The target was Surface antigen, possibly a single domain of that protein.

Target sequence: MTNPNLTNTNNQTSRVNIDPNDHWRSSYATRPYYQEASLDTPDLDYDRDFSKAYELGSRARAEHDRNTQFEDVEGNLKESWEELKAESRLKWEQAKQAIKDAWDRI

Starting minibinder sequence: QKLKKLSKKEILEKIYEFYQAAEGKNEKSEYLYEYYYQQLQTADEKEYIKIYKKAKKKFKKLLQ

Predicted starting complex, target first:
Amino acid sequence: MTNPNLTNTNNQTSRVNIDPNDHWRSSYATRPYYQEASLDTPDLDYDRDFSKAYELGSRARAEHDRNTQFEDVEGNLKESWEELKAESRLKWEQAKQAIKDAWDRI
Amino acid sequence: QKLKKLSKKEILEKIYEFYQAAEGKNEKSEYLYEYYYQQLQTADEKEYIKIYKKAKKKFKKLLQ
Repeated sequence: MTNPNLTNTNNQTSRVNIDPNDHWRSSYATRPYYQEASLDTPDLDYDRDFSKAYELGSRARAEHDRNTQFEDVEGNLKESWEELKAESRLKWEQAKQAIKDAWDRI
Repeated sequence: QKLKKLSKKEILEKIYEFYQAAEGKNEKSEYLYEYYYQQLQTADEKEYIKIYKKAKKKFKKLLQ
């Protein structure tokens, strides 16, 4: 009579809902744009340089349906990046690839 | 200057040659190639020459 799983348990792992930023915090250094940027900026930092790009890409993905192509919103994302980048040392073309990475992941 | 009308494929072939020349000399060469490959995938055709020139300069810097 005991079916612990019959309750459609609420204990699905919370890791299924991991913030996309947590993924990129652990993996951004594997990406081509990281290595290209490091040629000019050897002391790249996730929080300073990349976090806002990944947040922007993930947020933009959630705000658009699946039929929207990245190229359709790229201009708007460039404007948003210029406003959000704060102390980031990434050039737009570097940031764009990080934004697209987050956009493509979801 | 005569690169103005080159296709995406032709630009990638030229950048691949930069990568081949750098491959045994600097470990970042593959990452740099992939960076420009990705840049070309989202670029307008009018940007191809600019991307080629940037890649050439960056691979040259990589080998310094």

All structures and changes in binding described here were predicted by a computational model that assessed the interfaces, and none was measured.

## Trial 1: T42P

The binder substitution T42P had a strongly negative predicted effect. In the starting design, T42 on helix 2 hydrogen-bonded to target K96 and rested against target K100. The proline variant could not be placed reliably on the target. Proline lacks both the hydroxyl and the backbone NH, so it may have cost a polar contact and distorted the helix.

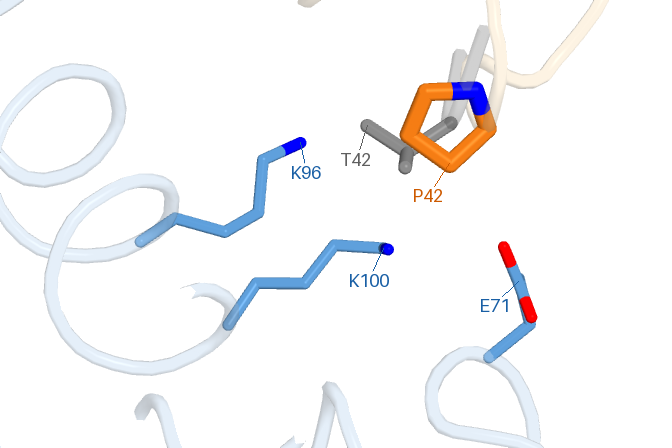
T42P laid onto the parent's pose near target E71, K96 and K100, with the old side chain gray, the new one orange and target residues blue. These views use one predicted model apiece and draw its polar contacts as dashes; the description keeps to bonds found in a majority of the models.

## Trial 2: E34A and K61E

With E34A and K61E together, the binder was far less likely to bind, by the model. E34 on helix 2 had lain against target P32, and K61 on helix 3 had formed a salt bridge with target D40. No dependable complex emerged. Placing a negative charge beside D40 was a plausible cause, although the shorter side chain at 34 could also have contributed.

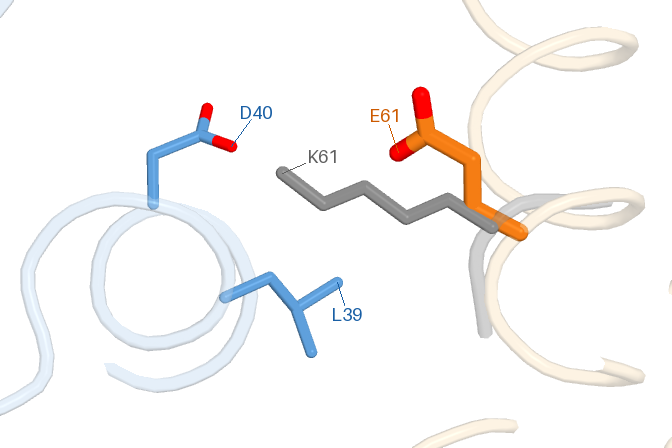
K61E overlaid on the parent's pose, with target L39 and D40.

## Trial 3: Q41T

Q41T left predicted affinity essentially unchanged, and the parent sequence was retained. Q41 on helix 2 only grazed target E71, and threonine made no lasting contact. Binder Q38 came to rest against target Q97, with no evident net benefit. Position 41 appeared to be peripheral.

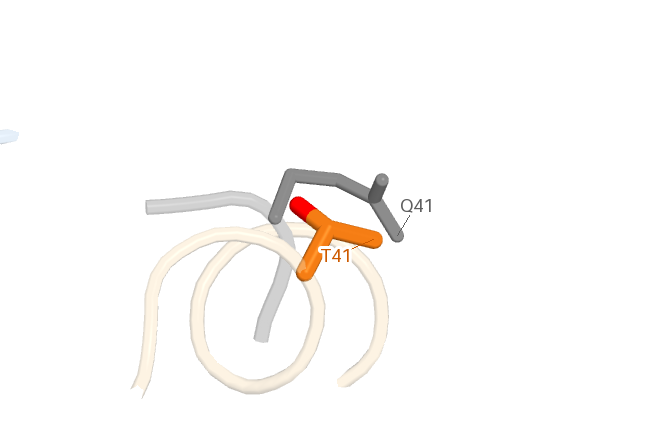
Q41T, with no target residue near enough to be drawn.

## Trial 4: E34F

E34F was expected to reduce affinity. Glutamate had packed against target P32, whereas the phenylalanine variant had no well-defined binding position. Aromatic rings often pair well with proline, but a rigid, bulky ring may have fitted this spot less well than a flexible chain.

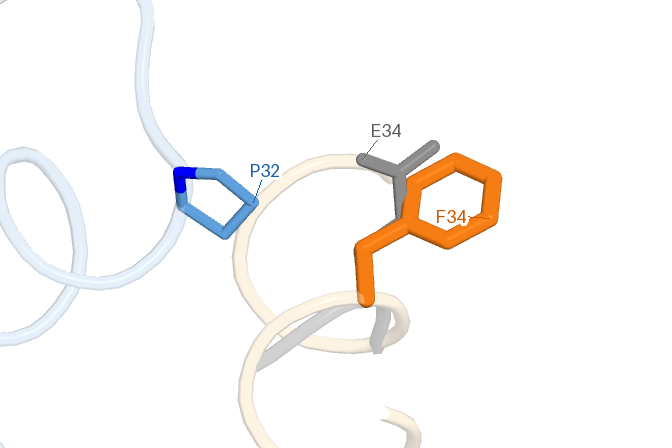
E34F beside target P32.

## Trial 5: Y31I and K58Y

The predicted effect of combining Y31I and K58Y was strongly negative. Y31 on helix 2 had covered target P32 and Q35. K58 on helix 3 had formed salt bridges with target E36 and D40 and leaned on L39, though it also lay near the like charge of target K91. The variant's placement was uncertain. Losing either the flat ring at 31 or the positive charge at 58 could have been responsible.

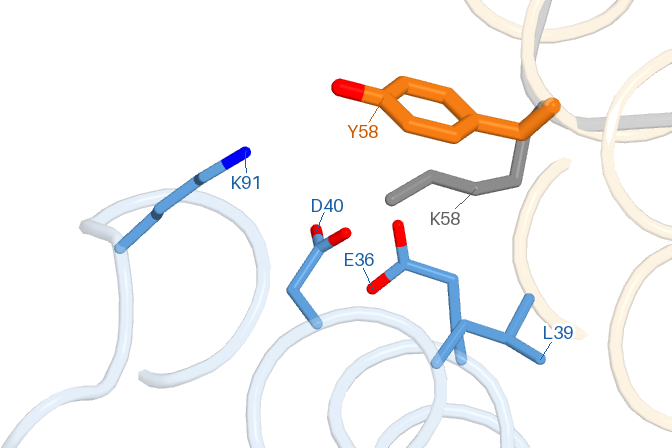
K58Y superimposed on the parent's pose, with target E36, L39, D40 and K91.

## Trial 6: E34M and Y35F

E34M with Y35F made the binder more likely to bind, by the model, and this variant became the parent sequence. Methionine kept the packing against target P32 that glutamate had provided. Next to it on helix 2, F35 preserved the tyrosine's contacts with target P32, Y33, E36, Q94 and Q97, including a backbone hydrogen bond to Q97, and also reached target E93.

Both substitutions removed polar groups, which may have lowered the cost of excluding water around P32. Neither could be credited separately.

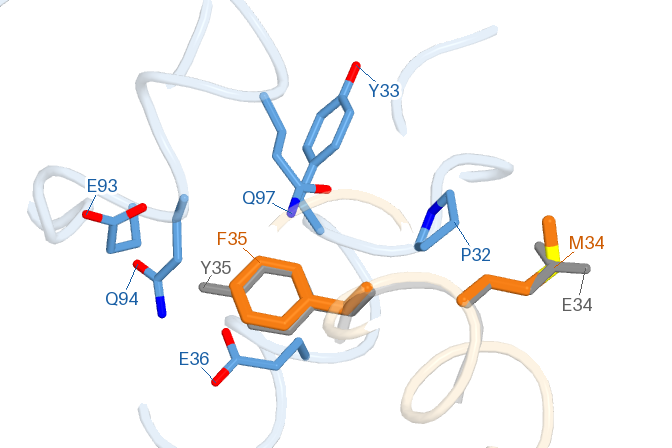
Y35F and E34M with target P32, Y33, E36, E93, Q94 and Q97.

## Trial 7: T42I

T42I was expected to reduce affinity sharply. Threonine had hydrogen-bonded to target K96 and touched K100, but the model found no convincing arrangement with isoleucine. Isoleucine is branched like threonine, yet larger and wholly nonpolar. Together with the proline result, this suggested that the charged surroundings suited a small, polar side chain.

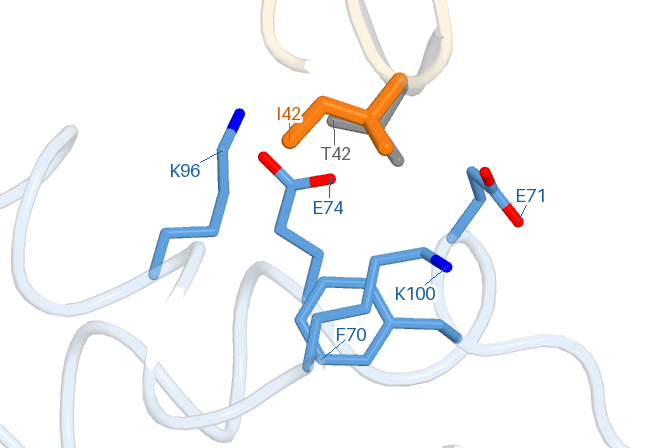
T42I placed on the parent's pose among target F70, E71, E74, K96 and K100.

## Trial 8: L32M and M34E

L32M, paired with the reversion M34E, had a negative predicted effect. On helix 2, M32 touched target E36 and L39 just as leucine had, and E34 still met target P32, but the binder shifted on the target. The contacts themselves did not explain the loss. Either the more flexible chain at 32 or the restored charge at 34 may have disturbed the fit.

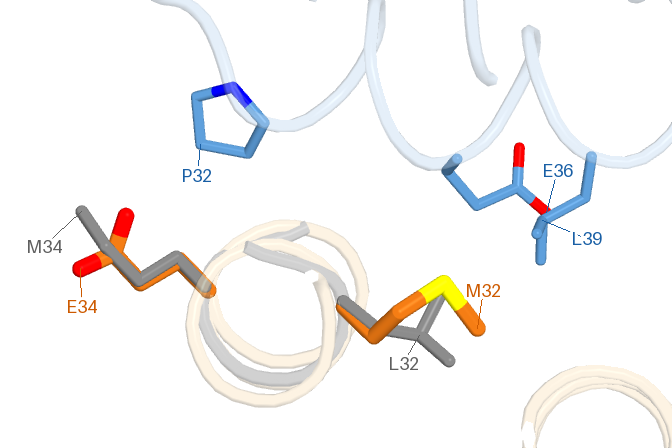
L32M and M34E with target P32, E36 and L39.

## Trial 9: F35D and L62M

A variant carrying F35D and L62M was much less likely to bind, by the model. F35 had spanned the target surface from P32 to Q97, while L62 on helix 3 had touched target L39. Neither new residue could be located with confidence. Aspartate was the likelier culprit, since it replaced a broad ring with a short acid near target E36 and E93, but it was not tested alone.

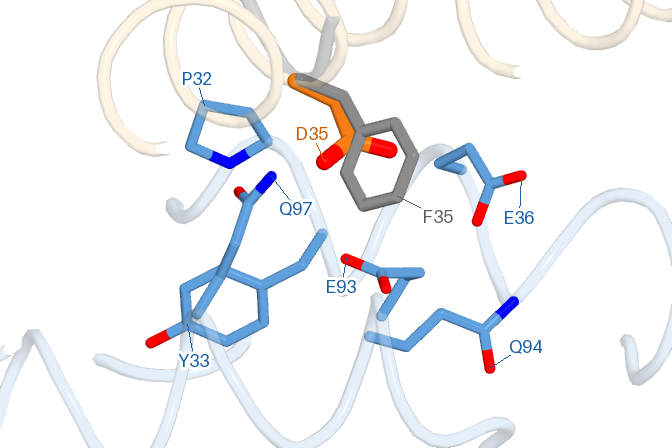
F35D laid onto the parent's pose, with target P32, Y33, E36, E93, Q94 and Q97.

## Trial 10: L32N

For L32N, the predicted effect was large and negative. Leucine had packed against target E36 and L39, and the asparagine variant did not settle into a reliable complex. The two side chains are similar in size, so the loss probably reflected a polar amide facing the nonpolar L39, perhaps compounded by asparagine's weaker tendency to form helices.

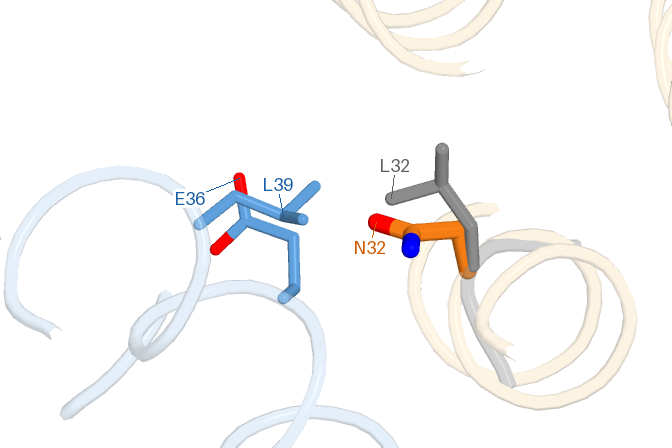
L32N overlaid on the parent's pose beside target E36 and L39.

## Trial 11: K28T and T42K

Together, K28T and T42K were expected to reduce affinity greatly. K28 on helix 2 had hydrogen-bonded to target S38, and T42 had engaged target K96 and K100. The resulting complex was too uncertain to interpret. Threonine at 28 may have fallen short of S38, while lysine at 42 would have brought bulk and positive charge toward the target's lysines. Their separate effects remained unknown.

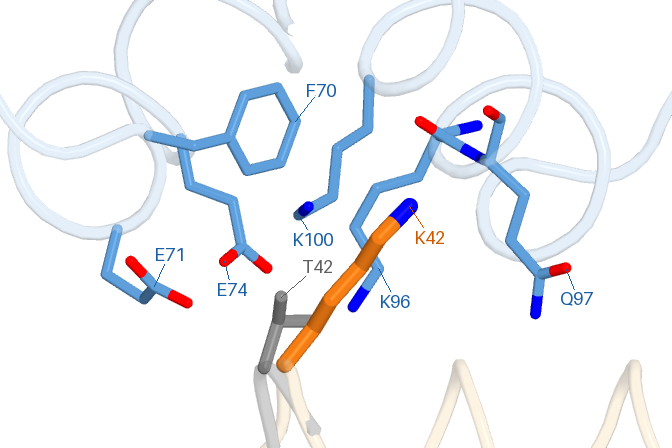
T42K on the parent's pose, with target F70, E71, E74, K96, Q97 and K100.

## Trial 12: Y31H

Y31H left the binder far less likely to bind, by the model. Tyrosine had lain across target P32 and Q35, whereas histidine gave no trustworthy placement. A smaller, more polar ring apparently could not provide the same cover. This also suggested that tyrosine's removal could have contributed to the loss in trial 5.

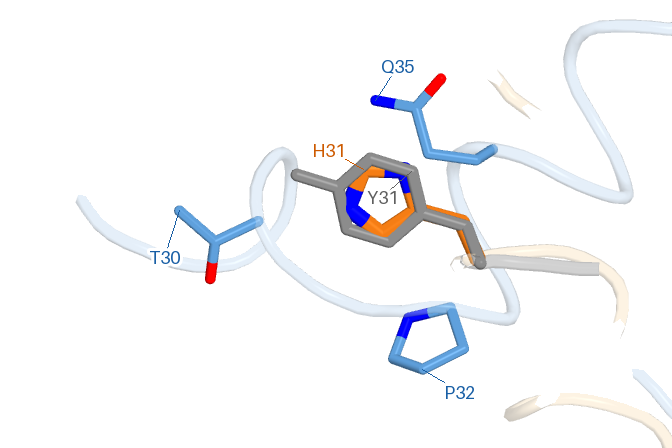
Y31H superimposed on the parent's pose near target T30, P32 and Q35.

## Trial 13: Y36F

The predicted effect of Y36F was negative. Binder Y36 on helix 2 had only brushed target E36, and phenylalanine made no persistent contact. Binder K58 also lost its packing against target L39. Because only the hydroxyl was removed, that group seemed to matter more than the light contact implied, possibly by favoring the nearby carboxylate.

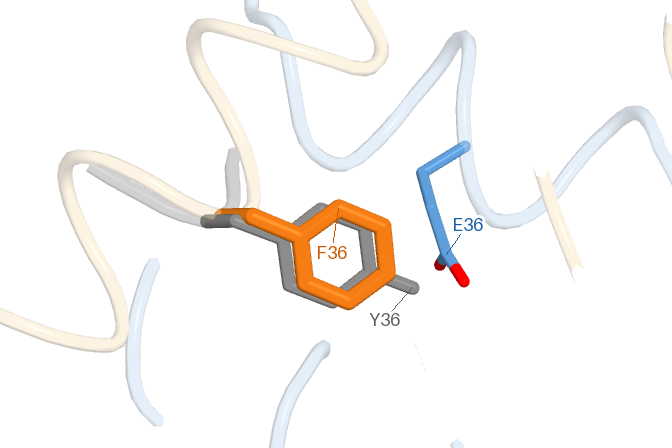
Binder substitution Y36F beside target E36.

## Trial 14: K58R

K58R was expected to enhance affinity and was carried into the parent sequence. Arginine kept lysine's salt bridges with target E36 and D40 and its packing on L39, and added a hydrogen bond to the backbone of E36. Binder L62 lost contact with L39. The broad guanidinium group can donate hydrogen bonds in several directions, which probably suited this acidic patch.

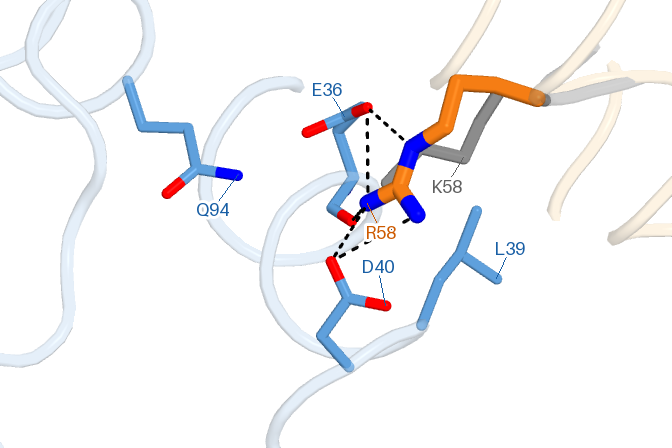
K58R with target E36, L39, D40 and Q94.

## Trial 15: K61H

With K61H, the binder was less likely to bind, by the model. K61 had packed on target L39 and formed a salt bridge with D40, while histidine held no steady contact. Binder L62 regained L39, but binder K28 lost its packing on target Q35, binder Q39 its hydrogen bond to target E93, and binder T42 its contact with target K100.

A shorter, mostly neutral side chain appeared unable to hold D40, consistent with the suspected cost of reversing this charge in trial 2.

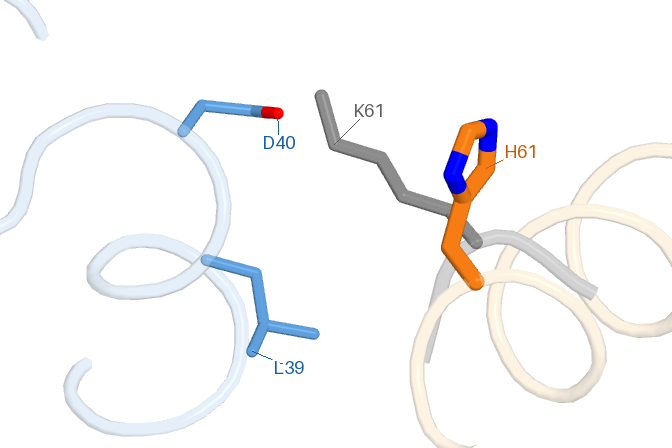
K61H near target L39 and D40.

## Trial 16: Y33K

Y33K on the binder had a positive predicted effect and joined the parent sequence. Neither tyrosine nor lysine at this helix 2 position made sustained contact with the target, so the contacts did not account for the gain. An indirect effect on the helix or on overall charge was possible.

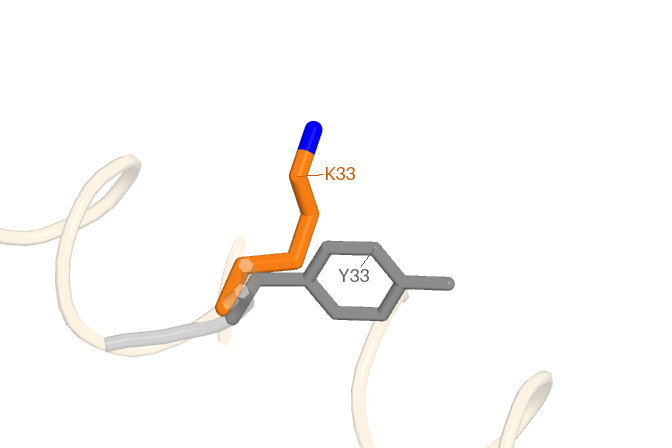
Binder substitution Y33K, with no target residue close enough to be shown.

## Trial 17: R58N

R58N was expected to reduce affinity. Asparagine still hydrogen-bonded to target E36 and touched L39, but arginine's salt bridges with E36 and D40 were gone, as was its backbone hydrogen bond. Binder K61 lost its packing on L39, and binder K54 came near the like-charged target K91. A short, neutral donor seemed a poor replacement for a long, positive side chain.

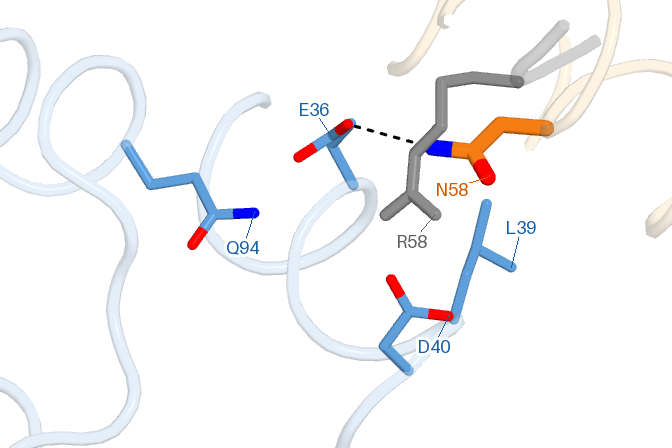
R58N with target E36, L39, D40 and Q94.

## Trial 18: Y36H

Y36H produced a strongly negative predicted effect. In this parent sequence, binder Y36 both packed against target E36 and hydrogen-bonded to it. With histidine, the model could not position the binder confidently. Phenylalanine lacked the donor and histidine probably lacked the reach, so both results pointed to a role for the tyrosine hydroxyl.

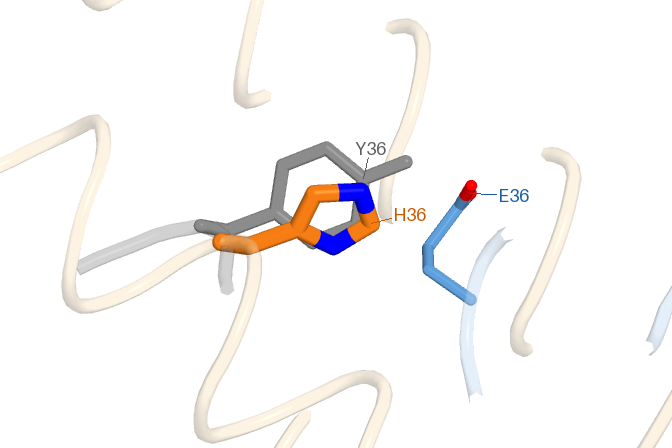
Binder substitution Y36H laid onto the parent's pose beside target E36.

## Trial 19: F35L and Q38M

F35L with Q38M made binding far less likely, by the model. F35 had contacted target P32, Y33, E36, E93, Q94 and Q97, and Q38 on the same helix had rested against Q97. No reliable complex was obtained. Leucine may have been too small to replace the ring, although the loss of the amide at 38 could also have mattered.

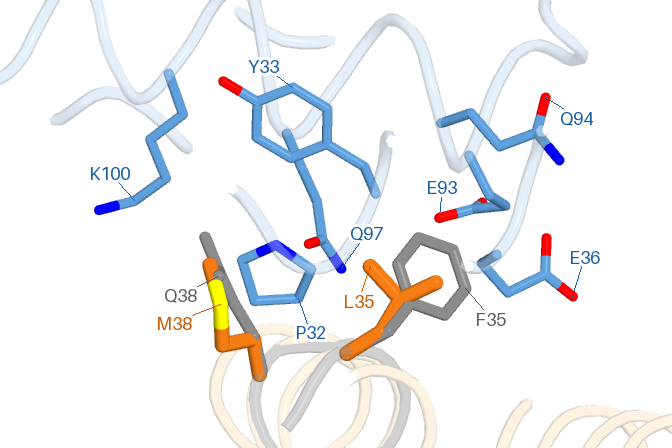
F35L and Q38M on the parent's pose, with target P32, Y33, E36, E93, Q94, Q97 and K100.

## The final design and what the predictions favored

The best design came from trial 16 and carried Y33K, E34M, Y35F and K58R. Its interface was predicted with confidence, and it was far more likely to bind than the starting design, by the model.

Final sequence: QKLKKLSKKEILEKIYEFYQAAEGKNEKSEYLKMFYYQQLQTADEKEYIKIYKKAKKRFKKLLQ

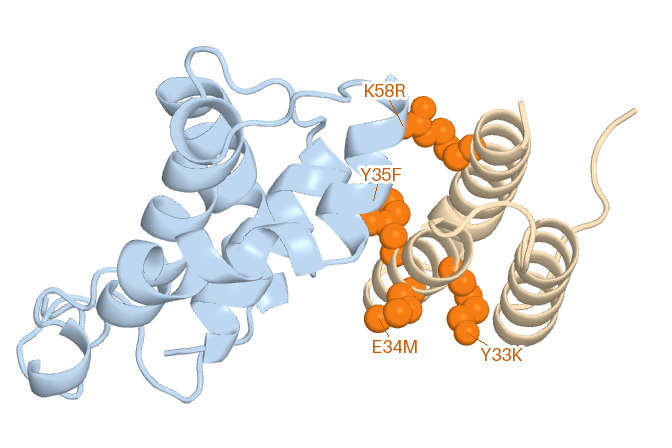
The final complex, with the target pale blue, the binder pale orange and the side chains that differed from the start shown as orange spheres.

On helix 2, the predictions favored broad, largely nonpolar cover for the target surface around P32 and L39. Binder Y31 covered P32 and Q35, L32 met E36 and L39, and F35 reached from P32 to Q97. M34 was favored together with F35. Polar residues completed this face: binder Y36 hydrogen-bonded to target E36, and a small threonine was preferred at 42, although in the final model it only packed on target K100. Binder K28, Q38 and Q39 met target S38, Q97 and E93, respectively, but were never varied alone.

On helix 3, the predictions favored long, positive side chains facing the target's acids, with arginine at 58 for E36 and D40 and lysine at 61 for D40. Away from the interface, lysine was preferred to tyrosine at binder position 33.

The predictions argued against histidine at binder position 31, asparagine at 32, phenylalanine at 34, replacing Y36 or T42, and removing the positive charge at 58 or 61. Smaller, nonaromatic residues at 35 also appeared best avoided, though that evidence came only from paired substitutions.